# Editing an antibody Fv against a four helix bundle protein

The target is a four helix bundle protein from an Acidobacteriota bacterium.

Target sequence (residues written without a prefix): MTHERRITDFKDLEVWRAARVLRSEMYRVAGSLPDFEKFGLASQLRRAATSVTPNIAEGFGRFGYQENIQFCRQARGSIFELRDHLTTCVDQGYLELSEAKRLDSMAQRVAQILNGYLRSTLKLKMQKES

Starting Fv (heavy chain H: and light chain L:, each numbered sequentially): VH: EVQLVQSGAEVKKPGESLNISCKASGYTFTNYDIAWVRQLPGKGLEWMGIIYTGFSATRYSPSFQGQVTISADKSISTAYLQWRSLKASDSAVYYCARRERRYFSYDLWGRGTLVTVSS VL: QSVLTQPPSVSGAPGQRVTISCAGSSSNTGGRNSFYWYQQLPGTAPKLLIYGNDERPSGVPDRFSGSKSGTSASLAITGLQAEDEADYYCQSTASSGGNLAVFGTGTKVTVL

Backbone model:
């Protein structure tokens, strides 16, 4: 979070915007699965996808820097869960390998942006504590 | 040695049912999916549908949805294509093809089953 | 609906290069899907030539090559040989996630 860049809402965060795109792609993948996955893998994809953005948003809404960091770490965990589900999609023949690699790269990109946001938040926390 | 063996040619009348088969050998059946492809006389290839052999889930081309049934019996490594009521327009060669799951390539094909439907 | 358009025929002399186009639309390829190519010799089943736009399976000569540009694909055959006379089909996935497939209209290659 940059206090000098007119970030006034969680929706202004680059990481949240990137996570929103990832969420949309995971919903598309979930909708493309065979019907017998409706309450299985498809449900798990949607659950993990819809866990990333609210953790980022909730962390943004907390007063303490440490609380924000903890929610961001939860969001990162959900990103890695999505990456695992993509491997299952390939193994089961639901998703072509090239598309899975594209989506995995997208998930990794969101995690990279999130790590930068975490580092910036840690820096601000340390500055206030000095 | 790695092959898909299809059932023999069929001569049928309109209204009759038909079940043709595709038996896999030389590989683990549930590691690959099986699709069916129609080729009308003198025409190109038409993808009909696929069975995901792990859990027997199916997906059909919109053109074939409700027209045929795709199924499999994992215990004998065999996929099936079934009609409840054949039409003369179903006269064609029907191929089964194995789909590799990572690249979605159809890397192994049966020799085809000729189905002739005439009155 | 979903159509992959190929020229009905192409021809070349032995040793020449021929190319086969495969034109899709955004509704069935979306720019996300891979293209595949199959050779069908007269009276035989199709055989995979190219997968993943440009990859050759083991046993396919390197004179066969594939490429993709947006919603379209191309197969090139260099060093054309008499045995290359066959029908050639492109194929792509028809939906997001790659679960449906559509074959092209097919191209007859004639060796002069």
């Amino acid at each position: 979070m940059t206090h000098e860049r007119r970030i006034t809402d969680f929706k202004d965060l680059e990481v949240w915007r990137a996570a929103r795109v990832l969420r949309s792609e995971m919903y598309r993948v979930a909708g493309s699965l065979p019907d017998f996955e409706k309450f299985g893998l498809a449900s798990q994809l949607r659950r993990a996808a819809t866990s990333v953005t609210p953790n980022i948003a909730e962390g943004f809404g907390r007063f303490g820097y440490q609380e924000n960091i903890q929610f961001c770490r939860q969001a990162r965990g959900s990103i890695f869960e999505l990456r695992d589900h993509l491997t299952t999609c390939v193994d089961q023949g639901y998703l072509e390998l090239s598309e899975a690699k594209r989506l995995d790269s997208m998930a990794q990109r969101v995690a990279q942006i999130l790590n930068g946001y975490l580092r910036s938040t840690l820096k601000l926390k340390m500055q206030k504590e000095s | 040695e790695v092959q898909l063996v299809q059932s023999g040619a069929e001569v049928k009348k309109p209204g009759e049912s038909l079940n043709i088969s595709c038996k896999a050998s030389g590989y683990t059946f549930t590691n690959y999916d099986i699709a069916w492809v129609r080729q009308l006389p003198g025409k190109g290839l038409e993808w009909m549908g696929i069975i995901y052999t792990g859990f027997s889930a199916t997906r059909y081309s919109p053109s074939f949805q409700g027209q045929v049934t795709i199924s499999a019996d994992k215990s004998i490594s065999t996929a099936y294509l079934q009609w409840r009521s054949l039409k003369a327009s179903d006269s064609a060669v029907y191929y089964c093809a194995r789909r590799e799951r990572r690249y979605f390539s159809y890397d192994l094909w049966g020799r085809g089953t000729l189905v002739t439907v005439s009155s | 609906q979903s159509v992959l358009t190929q020229p009905p025929s192409v021809s070349g002399a032995p040793g020449q290069r021929v190319t086969i186009s495969c034109a899709g639309s955004s509704s069935n390829t979306g720019g996300r899907n891979s293209f595949y190519w199959y050779q069908q010799l007269p009276g035989t089943a199709p055989k995979l030539l190219i997968y993943g736009n440009d990859e050759r399976p083991s046993g396919v000569p390197d004179r066969f090559s594939g490429s993709k540009s947006g919603t379209s694909a191309s197969l090139a055959i260099t060093g054309l040989q008499a045995e290359d006379e066959a029908d050639y089909y492109c194929q792509s996935t028809a939906s997001s996630g790659g679960n449906l497939a559509v074959f092209g209209t097919g191209t007859k290659v004639t060796v002069l």

Nothing here is measured; every structure and effect is a prediction.

## The CDR-H3 tip and the contacts around Pro34

The first mutant has asparagine in place of H:Arg102 and serine in place of H:Tyr103. Both original residues lie against Leu97, and the arginine also touches Val90 and shares a backbone hydrogen bond with Leu97. Engagement with the target likely fades. No reliable pose emerges; short polar side chains may cover this hydrophobic patch poorly.

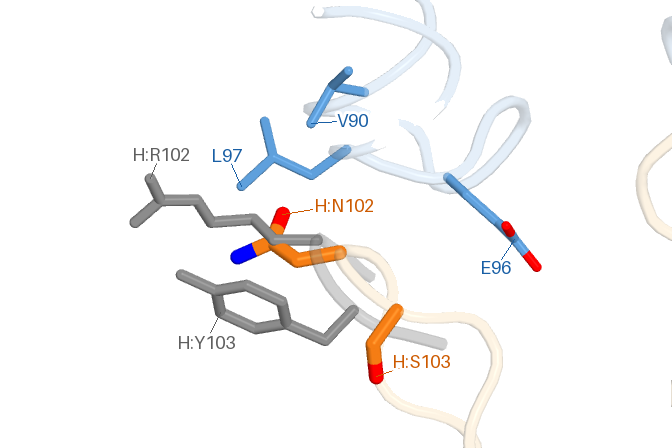
Asparagine at H:102 and serine at H:103 near Val90, Glu96 and Leu97, with old side chains gray, new ones orange and target residues blue. Dashes in these pictures mark polar contacts in a single prediction; some don't hold up in repeat predictions, and the text doesn't count them.

Here leucine in place of H:Tyr52 is examined with arginine in place of L:Asn99. The tyrosine rests on Pro34 and Tyr94, while the asparagine hydrogen-bonds to the Ser32 backbone. Predicted binding is greatly diminished. The complex cannot be placed with confidence, and either lost ring packing or the bulkier arginine could be responsible.

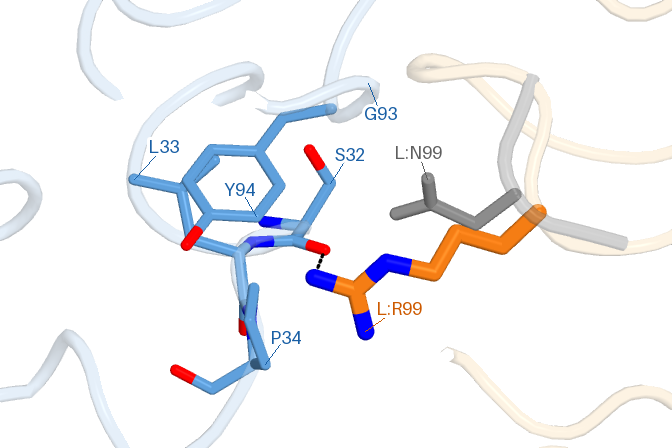
Arginine at L:99 near Ser32, Pro34 and Tyr94.

Consider asparagine in place of H:Arg102 again, now with arginine in place of H:Tyr103, its partner on Leu97. Relative to the working design, predicted affinity is lowered. The pose is again uncertain. Suspicion falls on the shared asparagine, though it is not tested alone.

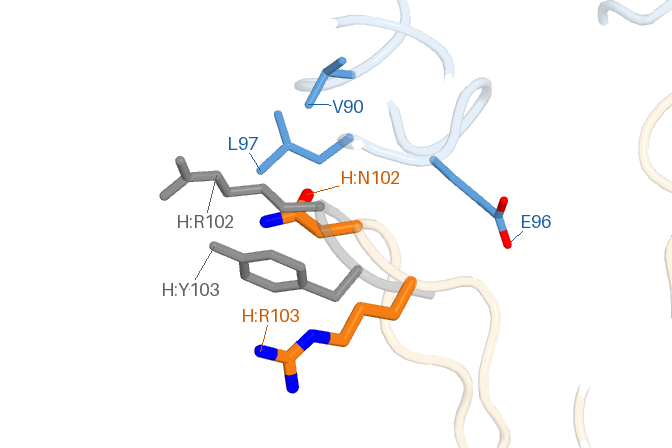
Asparagine at H:102 and arginine at H:103 near Val90, Glu96 and Leu97.

Glutamine in place of H:Tyr103 changes just the ring lying on Leu97. This mutant's engagement likely remains steady, and it is not adopted. The glutamine only grazes Glu96 and Leu97, so the ring appears dispensable.

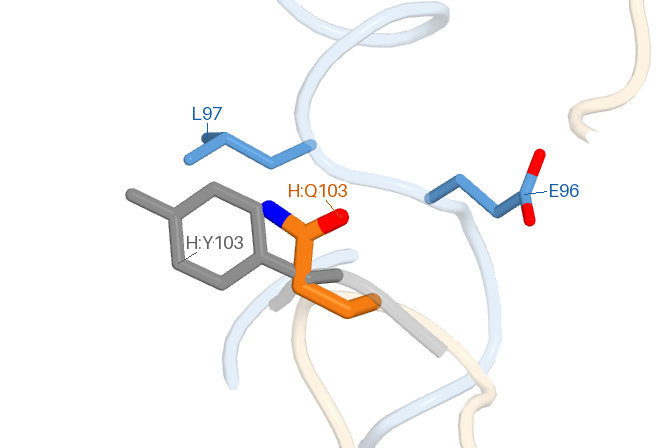
Glutamine at H:103 beside Glu96 and Leu97.

## The flanks of the site

Here lysine in place of H:Phe55, which sits against Phe36, is examined with aspartate in place of L:Ser34, which hydrogen-bonds to Glu96 and Ser98. Predicted binding is enhanced, and this becomes the working design.

The lysine keeps the Phe36 contact and adds a salt bridge to Glu37, while H:Tyr52 also reaches Phe36. The aspartate bonds to Ser98 and makes a backbone hydrogen bond with Glu96, despite their like charges. Either edit could account for the gain.

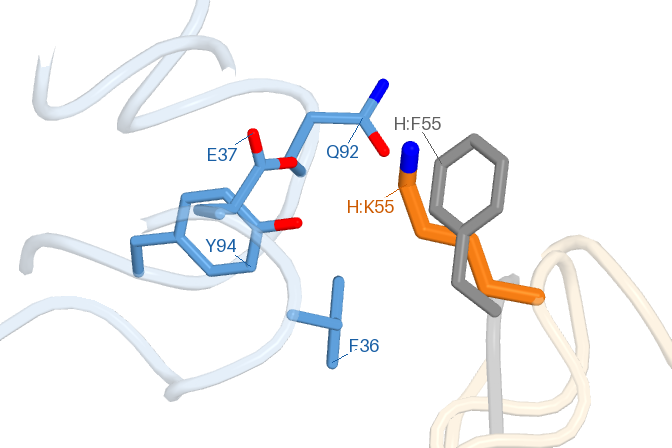
Lysine at H:55 with Phe36, Glu37, Gln92 and Tyr94.

Consider histidine in place of H:Arg101 with tyrosine in place of L:Arg32. The heavy-chain arginine lies on Gln92 and Gly93; the light-chain one touches Arg28 and Glu99, close to the target's Arg102. Modelled affinity is sharply lowered, with no dependable pose. Rings may be poor substitutes for these long, flexible, charged side chains.

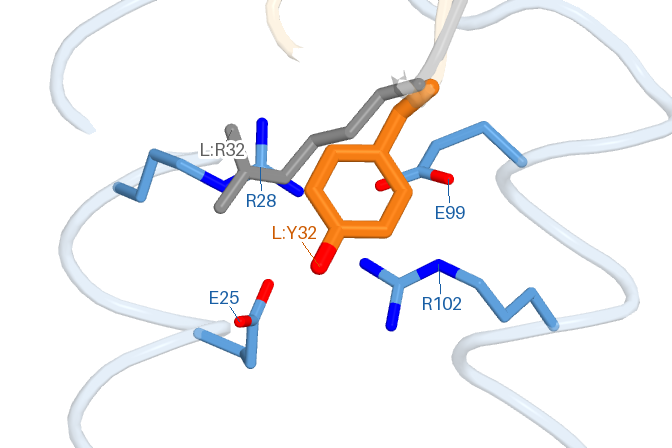
Tyrosine at L:32, laid onto the earlier design's pose, near Glu25, Arg28, Glu99 and Arg102.

Lysine in place of H:Arg59, which hydrogen-bonds to the Ser32 backbone, comes with glutamate in place of L:Arg32, the neighbor of Arg28 and Glu99. Engagement likely fades severely, and the pose is unresolved. Glutamate might suit the target's arginines, but Glu25 and Glu99 could repel it. Lysine may also miss the backbone bond.

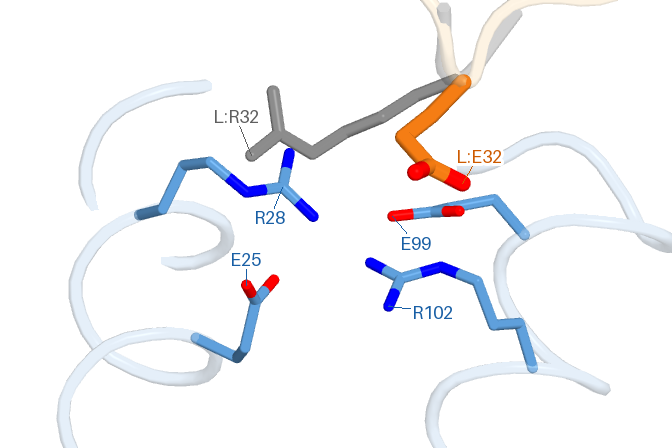
Glutamate at L:32, laid onto the earlier design's pose, near Glu25, Arg28, Glu99 and Arg102.

## The target loop around Gly93

Here lysine in place of H:Arg101, on Gln92 and Gly93, is examined with tyrosine in place of H:Phe104, which spans Gly93, Tyr94, Leu95 and Glu96. Binding is predicted to be much diminished. No trustworthy pose shows why, though the added hydroxyl may lack room against the loop.

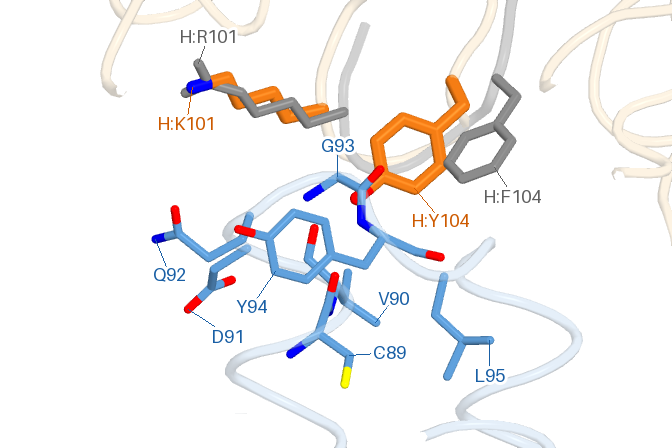
Tyrosine at H:104 and lysine at H:101, laid onto the earlier design's pose, beside target residues Cys89 to Leu95.

Consider asparagine in place of H:Phe104 alone, removing the ring from that same loop. Expected affinity is lowered. The asparagine hydrogen-bonds to Glu96, and salt bridges form elsewhere, but H:Tyr52 leaves Pro34, and H:Arg59 and H:Arg102 lose their bonds to the target backbone. The ring probably helps seat the whole interface.

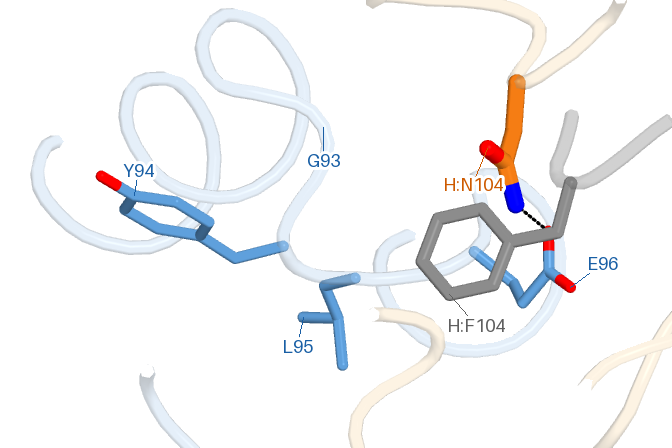
Asparagine at H:104 against Gly93, Tyr94, Leu95 and Glu96.

Phenylalanine in place of H:Asp33, which only brushes Gln92, accompanies lysine in place of H:Arg101, on Gln92 and Gly93. Engagement likely intensifies, and both edits join the working design.

The new ring settles on Gly93, whose lack of a side chain leaves flat backbone to cover, and the lysine keeps the arginine's contacts. L:Asn99 gains a bond to the Tyr94 backbone, while the Glu37 salt bridge disappears. The added packing is a plausible but unproven cause. Since lysine is tolerated here, tyrosine at H:104 looks the likelier source of the earlier drop.

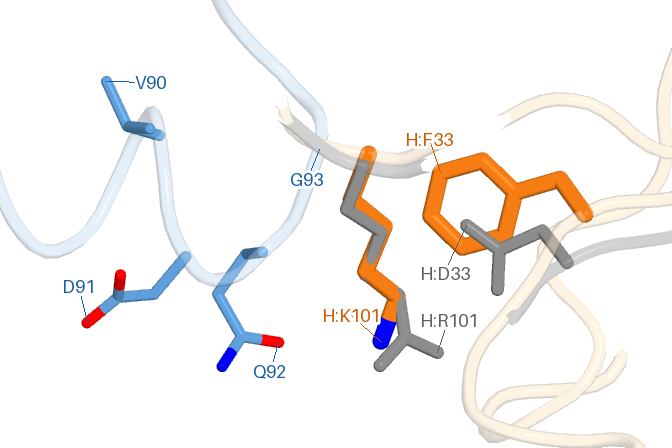
Phenylalanine at H:33 and lysine at H:101 near Val90, Asp91, Gln92 and Gly93.

Here alanine in place of H:Arg59 is examined with isoleucine in place of H:Phe104. The arginine now touches Pro34 and bonds to the Ser32 and Leu33 backbone; the ring still covers Gly93 through Glu96. Predicted binding is greatly diminished. Alanine makes no lasting contact, isoleucine reaches only Glu96, and H:Lys101 leaves the loop. New CDR-L3 contacts apparently cannot compensate.

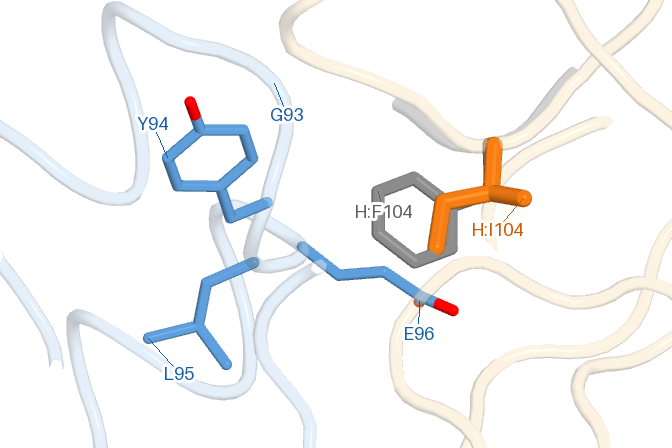
Isoleucine at H:104 beside Gly93, Tyr94, Leu95 and Glu96.

## CDR-H2 and the light chain around Glu96

Consider arginine in place of H:Tyr52, which rests on Pro34, Phe36 and Tyr94, with tyrosine in place of H:Lys55, on Phe36. Computed affinity is lowered. The new tyrosine keeps Phe36, but the arginine trades nonpolar packing for hydrogen bonds to Gln92 and Tyr94. H:Ala57 loses Phe36 and H:Arg59 loses its bonds to the target backbone, suggesting that CDR-H2 shifts.

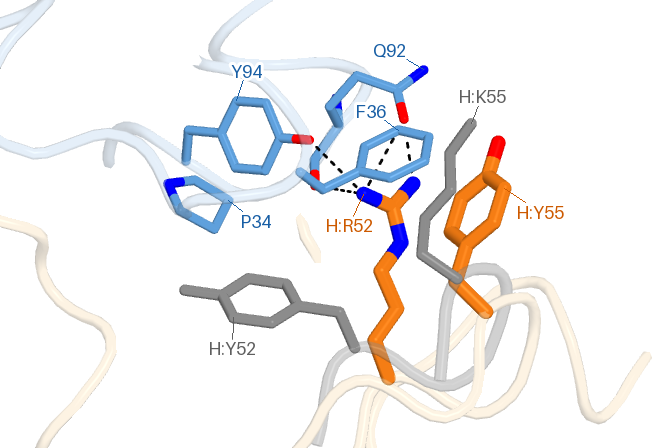
Arginine at H:52 and tyrosine at H:55 with Pro34, Phe36, Gln92 and Tyr94.

Tryptophan in place of H:Tyr52, on that same patch, is paired with lysine in place of H:Arg102, which touches Val90 and bonds backbone to backbone with Leu97. Engagement likely remains steady, so the working design stands. Tryptophan keeps Pro34 and Phe36, though not Tyr94, and lysine keeps both of the arginine's contacts. Similar chemistry seems sufficient at both positions.

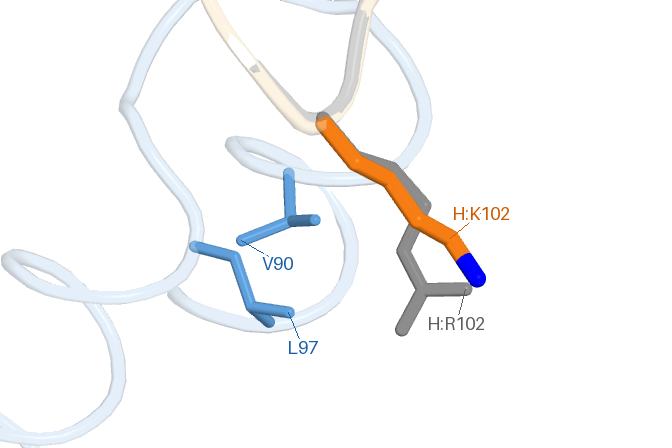
Lysine at H:102 beside Val90 and Leu97.

Here arginine in place of L:Tyr36, a hydrogen-bond partner of Glu96, is examined alone. Binding is predicted to be enhanced, and the edit is carried forward.

The hydrogen bond becomes a salt bridge, and the positive charge may also ease repulsion between Glu96 and L:Asp34. L:Thr93 now bonds to Glu96 and H:Tyr103 meets Leu97, although L:Asp34 stops packing against Glu96 and L:Asn99 loses its Tyr94 bond.

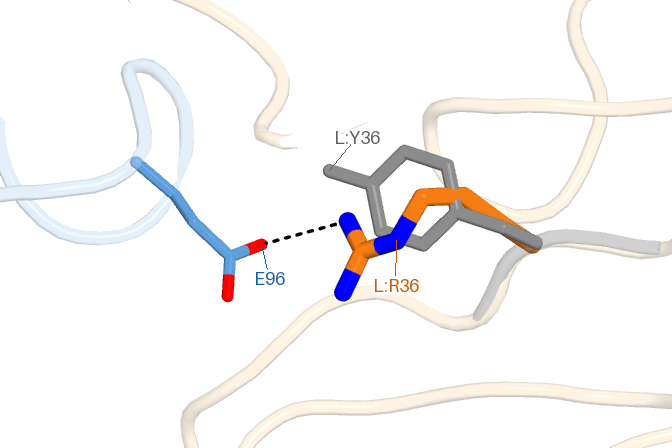
Arginine at L:36 with Glu96.

Consider aspartate in place of H:Gly54, which has no persistent target contact. Predicted affinity is neither raised nor lowered, and the glycine stays. The aspartate only skims Gln92, which gains a bond from H:Lys55 and loses contact with H:Lys101, perhaps an even trade.

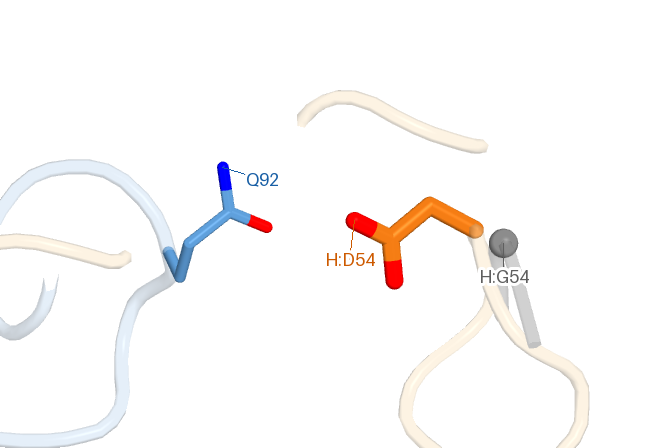
Aspartate at H:54 near Gln92.

Arginine in place of H:Ala57, on Phe36, comes with serine in place of L:Asn33, against Glu96. Engagement likely remains steady, and neither edit is kept. The arginine still touches Phe36, and the serine hydrogen-bonds to Glu96, which may already have enough polar partners.

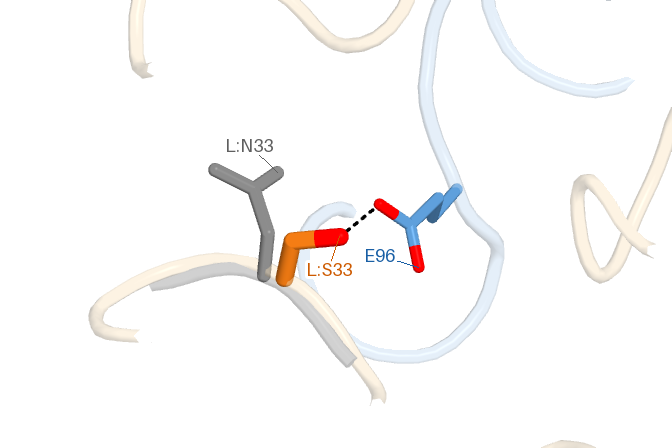
Serine at L:33 beside Glu96.

## What this target wants

The best design carries H:Phe33, H:Lys55, H:Lys101, L:Asp34 and L:Arg36. It has a confidently modelled interface and is predicted to bind far better than the starting Fv.

Final Fv: VH: EVQLVQSGAEVKKPGESLNISCKASGYTFTNYFIAWVRQLPGKGLEWMGIIYTGKSATRYSPSFQGQVTISADKSISTAYLQWRSLKASDSAVYYCARREKRYFSYDLWGRGTLVTVSS VL: QSVLTQPPSVSGAPGQRVTISCAGSSSNTGGRNDFRWYQQLPGTAPKLLIYGNDERPSGVPDRFSGSKSGTSASLAITGLQAEDEADYYCQSTASSGGNLAVFGTGTKVTVL

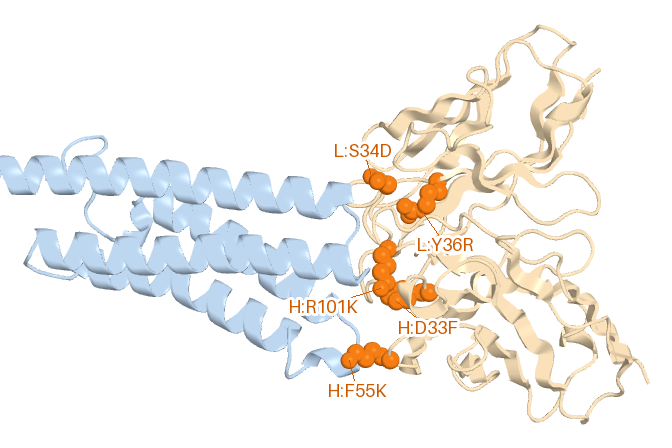
The whole final complex, with the target pale blue, the binder pale orange and side chains that differ from the start as orange spheres.

The predictions favor rings over the Gly93 loop and the Pro34–Phe36 patch: phenylalanine at H:104, probably another at H:33, and tyrosine or tryptophan at H:52. They favor long basic side chains at H:101 and H:102, along with the backbone bond from H:102 to Leu97. Glu96 suits a positive partner, and arginine at L:36 is the one gain traced to a single edit. H:54, H:57, H:103 and L:33 appear more forgiving.

The predictions argue against replacing H:Phe104, removing the ring at H:52 or putting asparagine at H:102. H:Arg59 and L:Arg32 are also best left alone, though they are only changed in paired edits. Above all, avoid trading broad packing for isolated hydrogen bonds.